Sequence edits to a nanobody designed against a PaaI family thioesterase

An arginine, one of a pair projecting from the same strand, was the most distinctive residue of a site built mainly from strands and edged by loops. The target was a PaaI family thioesterase from a Solirubrobacterales bacterium, and the binder was a nanobody (VHH). All structures and binding effects came from computation, and none was measured.

Target sequence: MALVHHELCFGCGRTNLFGLLLELEASRPGGLTGRCFLKQDHQGPERGTAHDGVISAAVSDAMALACGPGAMARELHVELLGTAPVGTFLEIEAELAQGGEPSQPDAGELIQAVATASAEGRLVARARGVYGLPEPG

Starting binder sequence: QVQLQESGGGLVQAGGSLRLSCAASGSSVATNIMTWYRQAPGKQREWVATMTRSGKIYYASSVEGRFTLSRDNAKNTVYLQMNSLKPEDTAVYYCNLFDFVADYWGQGTQVTVSS

Folding the sequences together gives this model.
Amino acid sequence: MALVHHELCFGCGRTNLFGLLLELEASRPGGLTGRCFLKQDHQGPERGTAHDGVISAAVSDAMALACGPGAMARELHVELLGTAPVGTFLEIEAELAQGGEPSQPDAGELIQAVATASAEGRLVARARGVYGLPEPG
Amino acid sequence: QVQLQESGGGLVQAGGSLRLSCAASGSSVATNIMTWYRQAPGKQREWVATMTRSGKIYYASSVEGRFTLSRDNAKNTVYLQMNSLKPEDTAVYYCNLFDFVADYWGQGTQVTVSS
Repeated sequence: MALVHHELCFGCGRTNLFGLLLELEASRPGGLTGRCFLKQDHQGPERGTAHDGVISAAVSDAMALACGPGAMARELHVELLGTAPVGTFLEIEAELAQGGEPSQPDAGELIQAVATASAEGRLVARARGVYGLPEPG
Repeated sequence: QVQLQESGGGLVQAGGSLRLSCAASGSSVATNIMTWYRQAPGKQREWVATMTRSGKIYYASSVEGRFTLSRDNAKNTVYLQMNSLKPEDTAVYYCNLFDFVADYWGQGTQVTVSS
């Protein structure tokens, strides 16, 4: 089952051709695994490597999908430990805190998640996020 | 309260080996992301190795093939086996536990590799 926010989401949107087109699937309870192809359009300031913001967007989108529909980042911490070449797959693992259900957070409930991203067998990033729904009003 | 204690550092000749230990209390090494960093004098902290929550292990290119990360869940401890040590491996080595809320750091253990 493909997990997606909406058609134009930069991370997972199926019609956003400049986006990441993340392909994620459930792994274990509260967890997602998957990947995205790093395109030439995803380059950062260093020729041939993905932009740090692209790496950050990938892990943030994966953590949000793990938390469930309507989850929005409140805090995002990303440690960049390596670089990822364009023209390769970025591999992602994301997982939410035990006891949370990824598909249906309560309004106002904060959910914590972690993620790692790797490329060609090397760790690129690790991340932590806090997610919730906006308060009505 | 999460606490991490590194041990096993010391002085060793180039080509030698050391095994570093990081004993954790207040949280589990089996269910969190465990990382070793090192910092040589006057340099920025350098990532060395990580074990992810799924159990996958990644190494910095400078240590791959020479260092091995492992864990003992019964002792709540991670180990960094360091073989074929070089003078450039000289640093204070820090254990880090990365959970859903925060980073936790040990106080570090000194590794000195003489030529």

Residues were numbered sequentially along each chain, without an antibody scheme, making that arginine target R126. All edits were to the binder. The starting design, which had no reliable predicted placement on the target, was the first baseline, meaning the best design so far.

Round 1. Once F100I, A102E and D103Y were introduced in CDR3, the nanobody became a weaker predicted binder. The edits moved an aromatic ring toward the end of the loop and shifted a negative charge by one position. Neither design could be placed reliably, so contacts could not explain the decline, and the edits were dropped.

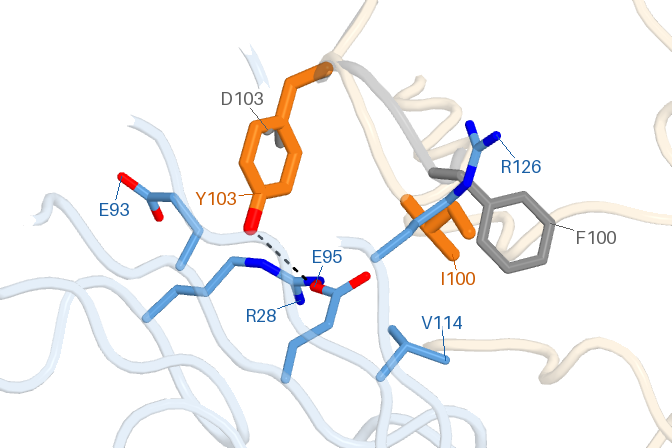
F100I and D103Y near target R28, E93, E95, V114 and R126, with the old binder overlaid on the new pose, old side chains in gray, new ones in orange and target residues in blue. Dashes in these pictures mark polar contacts in a single prediction; some don't hold up in repeat predictions, and the text doesn't count them.

Round 2. Y58I in CDR2 with F100R in CDR3 was likely a setback. Two aromatic rings gave way to a branched hydrophobe and a long cation. The binding mode remained uncertain, and the starting design was retained.

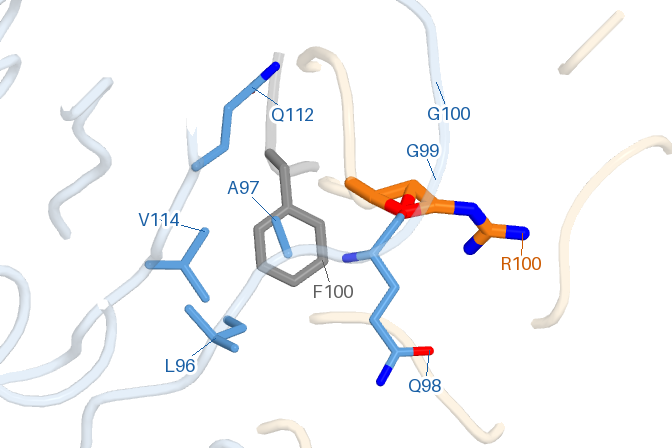
F100R near target L96, A97, Q112 and V114.

Round 3. What Y59S in CDR2 and A102Q in CDR3 produced was weaker predicted binding. One edit removed a ring and the other added a flexible amide, but there was no dependable interface in which to interpret either. Both were discarded.

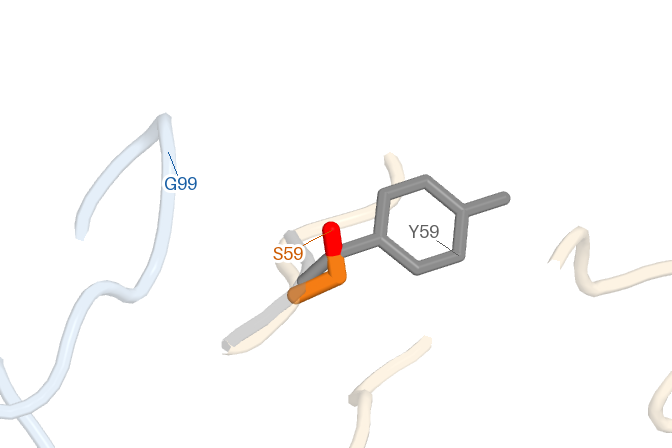
Y59S near target G99, with the old binder overlaid on the new pose.

Round 4. Per the model, binding after S54Y in CDR2 and D99F in CDR3 moved downward from the baseline. Aromatic side chains offer broad surfaces for burial, yet adding these two did not settle the nanobody on the target. Neither was kept.

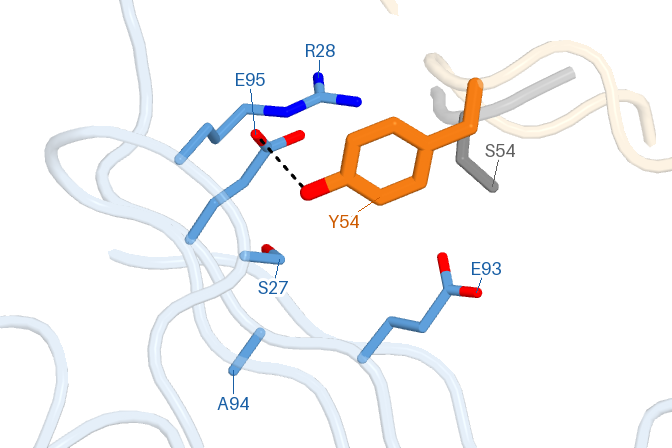
S54Y near target S27, R28, E93, A94 and E95.

Round 5. Once F98Y was introduced in CDR3, the nanobody was predicted to bind more weakly. The cost belonged to a single added hydroxyl, although without a trustworthy placement its structural cause was unknown. F98 stayed.

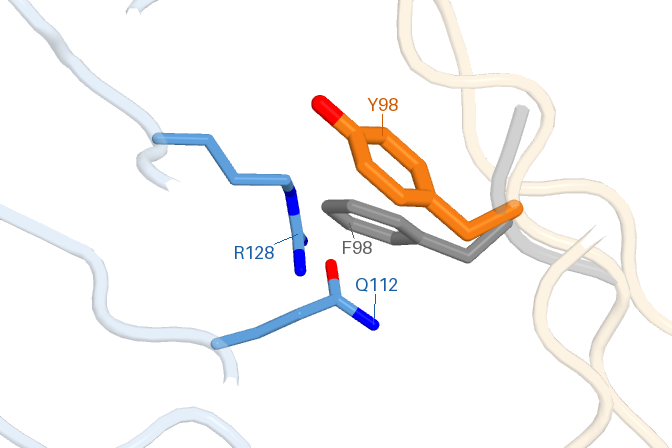
F98Y near target Q112 and R128, with the old binder overlaid on the new pose.

Round 6. The CDR2 set R53K, K56R and Y58R was likely a step backward. It exchanged two basic residues and added another positive charge in place of a ring. The complex was again too uncertain to explain the result, and the baseline stood.

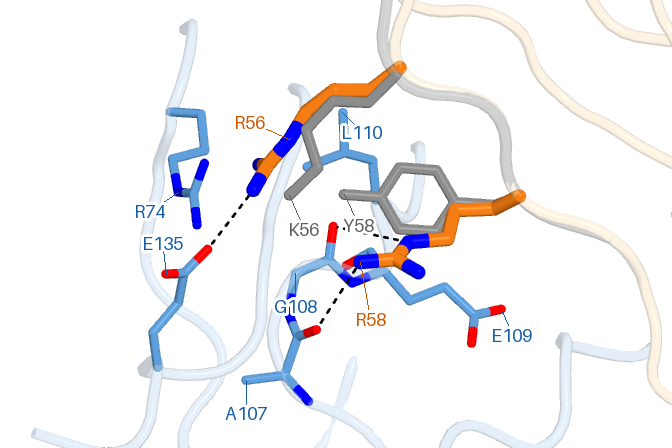
Y58R and K56R near target R74, E109, L110 and E135, with the old binder overlaid on the new pose.

Round 7. What D99S in CDR3 produced was tighter predicted binding. The nanobody now had a credible placement, in which S99 only grazed target V114 and R128. Because serine made so little contact, the benefit plausibly came from replacing the aspartate with something small and neutral, perhaps by changing how the loop lay. D99S was carried forward.

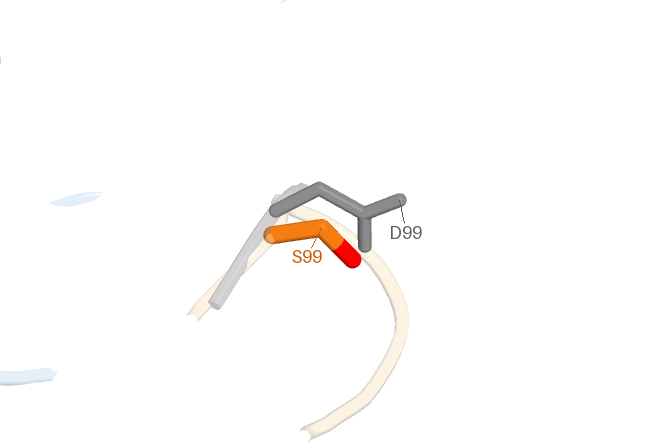
D99S, with no target residue near enough to be drawn.

Round 8. Per the model, binding after T52N and K56L in CDR2 and D103S in CDR3 fell far below the baseline. Beforehand, binder T52 had rested on target T116, and binder K56 had formed a salt bridge with target E93. Binder D103 had bridged to target R126 and R128, despite the nearby like charge of target E79. The variant lost its defined placement and was rejected. Removal of charge pairing from both loops was a reasonable explanation, though no edit was isolated.

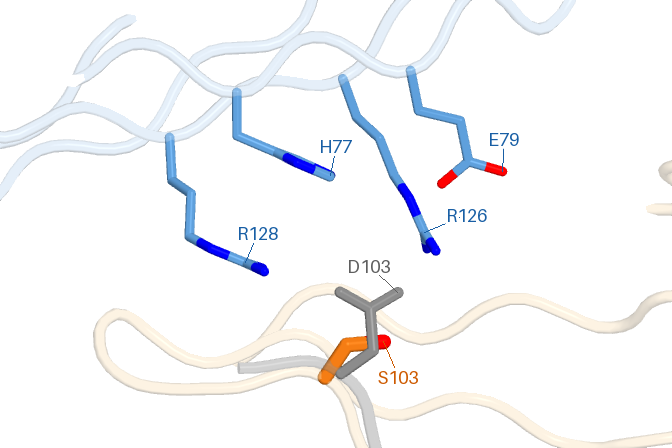
D103S near target H77, E79, R126 and R128, with the variant overlaid on the earlier pose.

Round 9. Once I33E in CDR1, Y58F in CDR2 and V101Y in CDR3 were introduced, the nanobody became a tighter predicted binder. Whereas I33 had only brushed target T116, E33 lay against target R126 and formed a salt bridge with it. F58 gave up the tyrosine's hydrogen bond to target S118 but still covered target S118, G121, R122 and L123. Y101 packed against target Q112, which valine had scarcely reached. Elsewhere, binder F98 gained contact with target V114, and binder F100 gained contact with target E95 and a backbone hydrogen bond to target R128, while binder Y37, T52 and R53 lost some packing. The new charge pair and closer CDR3 fit may both have helped. All three edits entered the baseline.

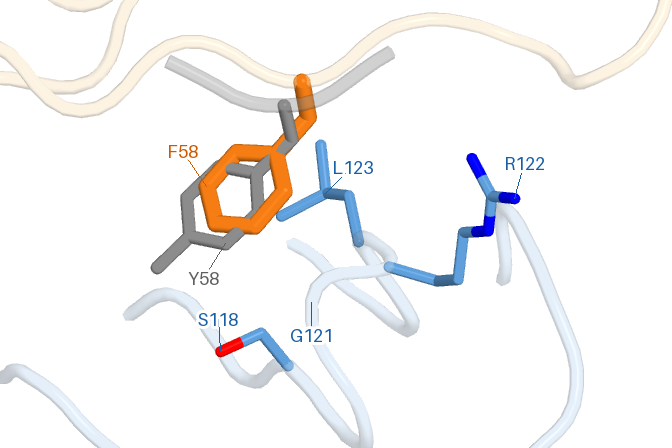
Y58F near target S118, G121, R122 and L123.

Round 10. F98D with F100Q in CDR3 was likely a major setback. Binder F98 had lain across target V114, R126, A127 and R128, and binder F100 across target E95, L96, A97, Q112, A113 and V114. With polar replacements, no reliable complex remained. This surface appeared to favor rings that covered its nonpolar atoms, including the arginine stems, over an extra acid and an amide. Both phenylalanines were retained.

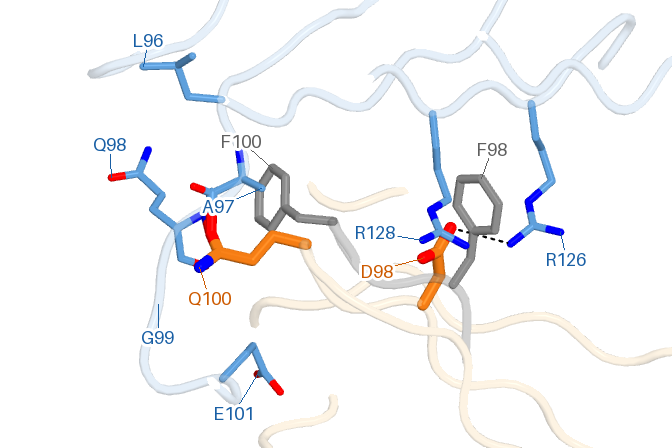
F100Q and F98D near target L96, A97, E101, R126 and R128.

Round 11. What F58P and Y59W in CDR2 produced was essentially unaltered predicted binding. Of the phenylalanine's contacts, P58 kept only target R122. Y59 had hardly met that arginine, whereas W59 hydrogen-bonded through its backbone to it and to the backbone of target G121. Binder E33 engaged target T116 and binder W47 reached target R122, but binder T35 and Y37 lost hydrogen bonds to target R126. Gains and losses may have cancelled, and the baseline was unchanged.

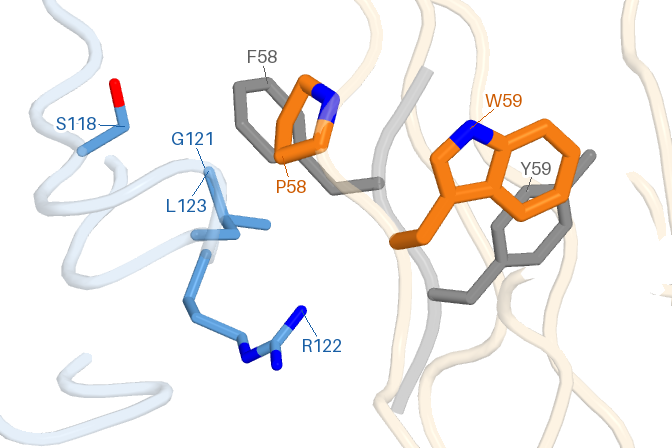
F58P and Y59W near target S118, G121, R122 and L123.

Round 12. Per the model, binding after S99Q and F100T in CDR3 moved sharply downward. Both original residues had made backbone hydrogen bonds to target R128, and the F100 ring had covered the patch around target L96 and V114. The variant could not be placed with confidence and was set aside. Threonine was probably a poor substitute for the ring, although the longer side chain at binder position 99 could also have disturbed the loop.

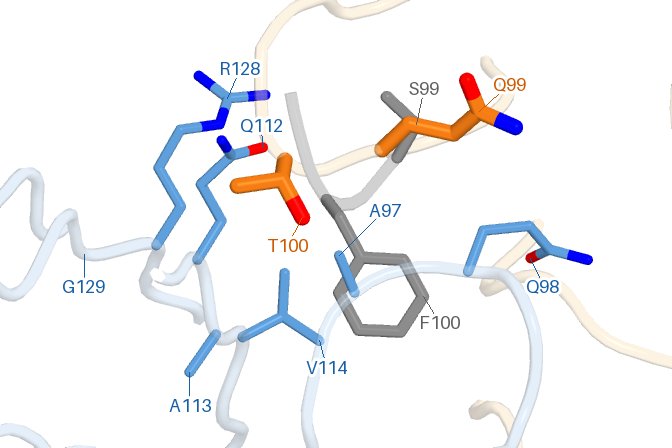
F100T and S99Q near target A97, Q112, A113, V114 and R128.

Round 13. Once S54F and F58V were introduced in CDR2, the nanobody was predicted to bind more tightly. S54 had offered a hydrogen bond to target E93. F54 bonded to that residue through its backbone and spread over target R28, G31, T33, E93 and E95. V58 lost contact with target S118 but kept target G121, R122 and L123. Binder E33 engaged target T116, while binder T35 lost its hydrogen bond to target R126. The added ring surface was a plausible source of the gain, but it was not tested alone, and tyrosine at this position had fared worse alongside D99F in the starting design. Both edits were carried forward.

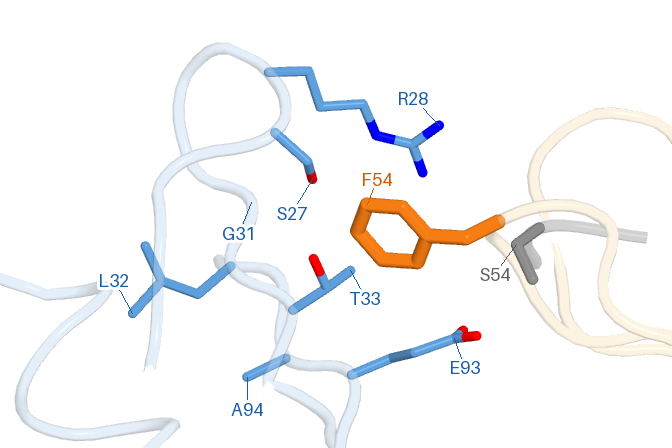
S54F near target R28, G31, T33, E93 and A94.

Round 14. R53K in CDR2 with F100I and Y101H in CDR3 was likely a large setback. Binder R53 had formed a salt bridge with target E95 and leaned on target V114. Binder F100 had covered target E95, L96, A97 and V114, and binder Y101 had met target G100, E101, Q104 and Q112. The variant had no dependable placement and was dropped. Since lysine preserved the charge, reduced aromatic packing seemed the likelier cause, although the edits could not be separated.

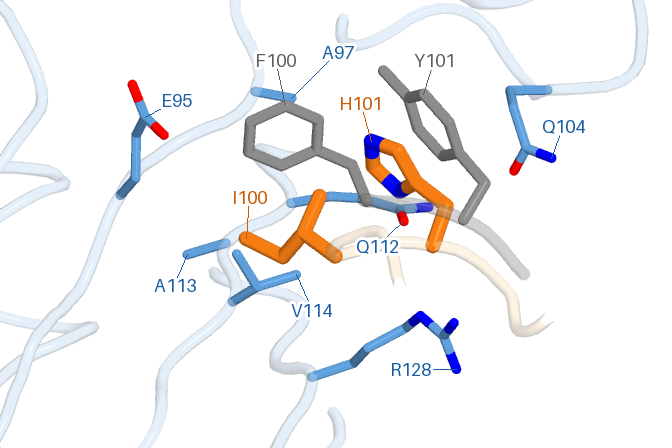
F100I and Y101H near target E95, A97, Q104, Q112 and V114, with the variant overlaid on the earlier pose.

Round 15. What T50D in CDR2 produced was tighter predicted binding. Threonine had made only glancing contact with target L123, whereas aspartate packed against it. An acid beside leucine did not readily explain the gain, and the effect may have been indirect: binder E33 gained packing against target R126, binder T35 recovered its hydrogen bond to that arginine, and binder F100 regained target A113. Binder V58 and Y59 lost contacts with target R122 and G121, respectively. T50D was kept.

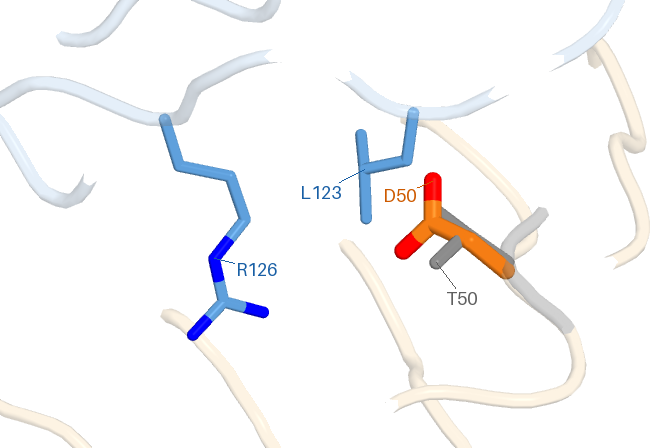
T50D near target L123 and R126.

The best design overall carried I33E, T50D, S54F, Y58V, D99S and V101Y. Its predicted binding was far better than that of the start, and its interface was modelled with confidence.

Final binder sequence: QVQLQESGGGLVQAGGSLRLSCAASGSSVATNEMTWYRQAPGKQREWVADMTRFGKIVYASSVEGRFTLSRDNAKNTVYLQMNSLKPEDTAVYYCNLFSFYADYWGQGTQVTVSS

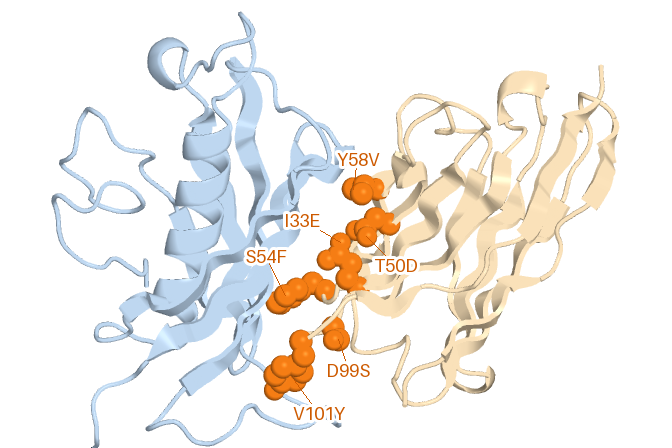
The whole final complex, with the target in pale blue, the binder in pale orange and side chains that differ from the start as orange spheres.

The predictions favored a binder that surrounded target R126 and R128 with acidic and hydrogen-bonding groups. Binder D103 formed salt bridges with both, binder E33, T35, Y37 and N96 met the former, and the CDR3 backbone bonded to the latter. They also favored aromatic side chains at binder positions 54, 98, 100 and 101, covering the strands around target E93 and V114 and the adjoining loop. Basic binder residues R53 and K56 paired with target E95 and E91 in the final model. Single edits supported serine at binder position 99, aspartate at 50 and phenylalanine over tyrosine at 98, while position 58 tolerated smaller nonpolar residues.

The predictions disfavored removing binder K56 and D103 together, and every variant that replaced binder F100 fared worse, although both cautions rested on combined edits.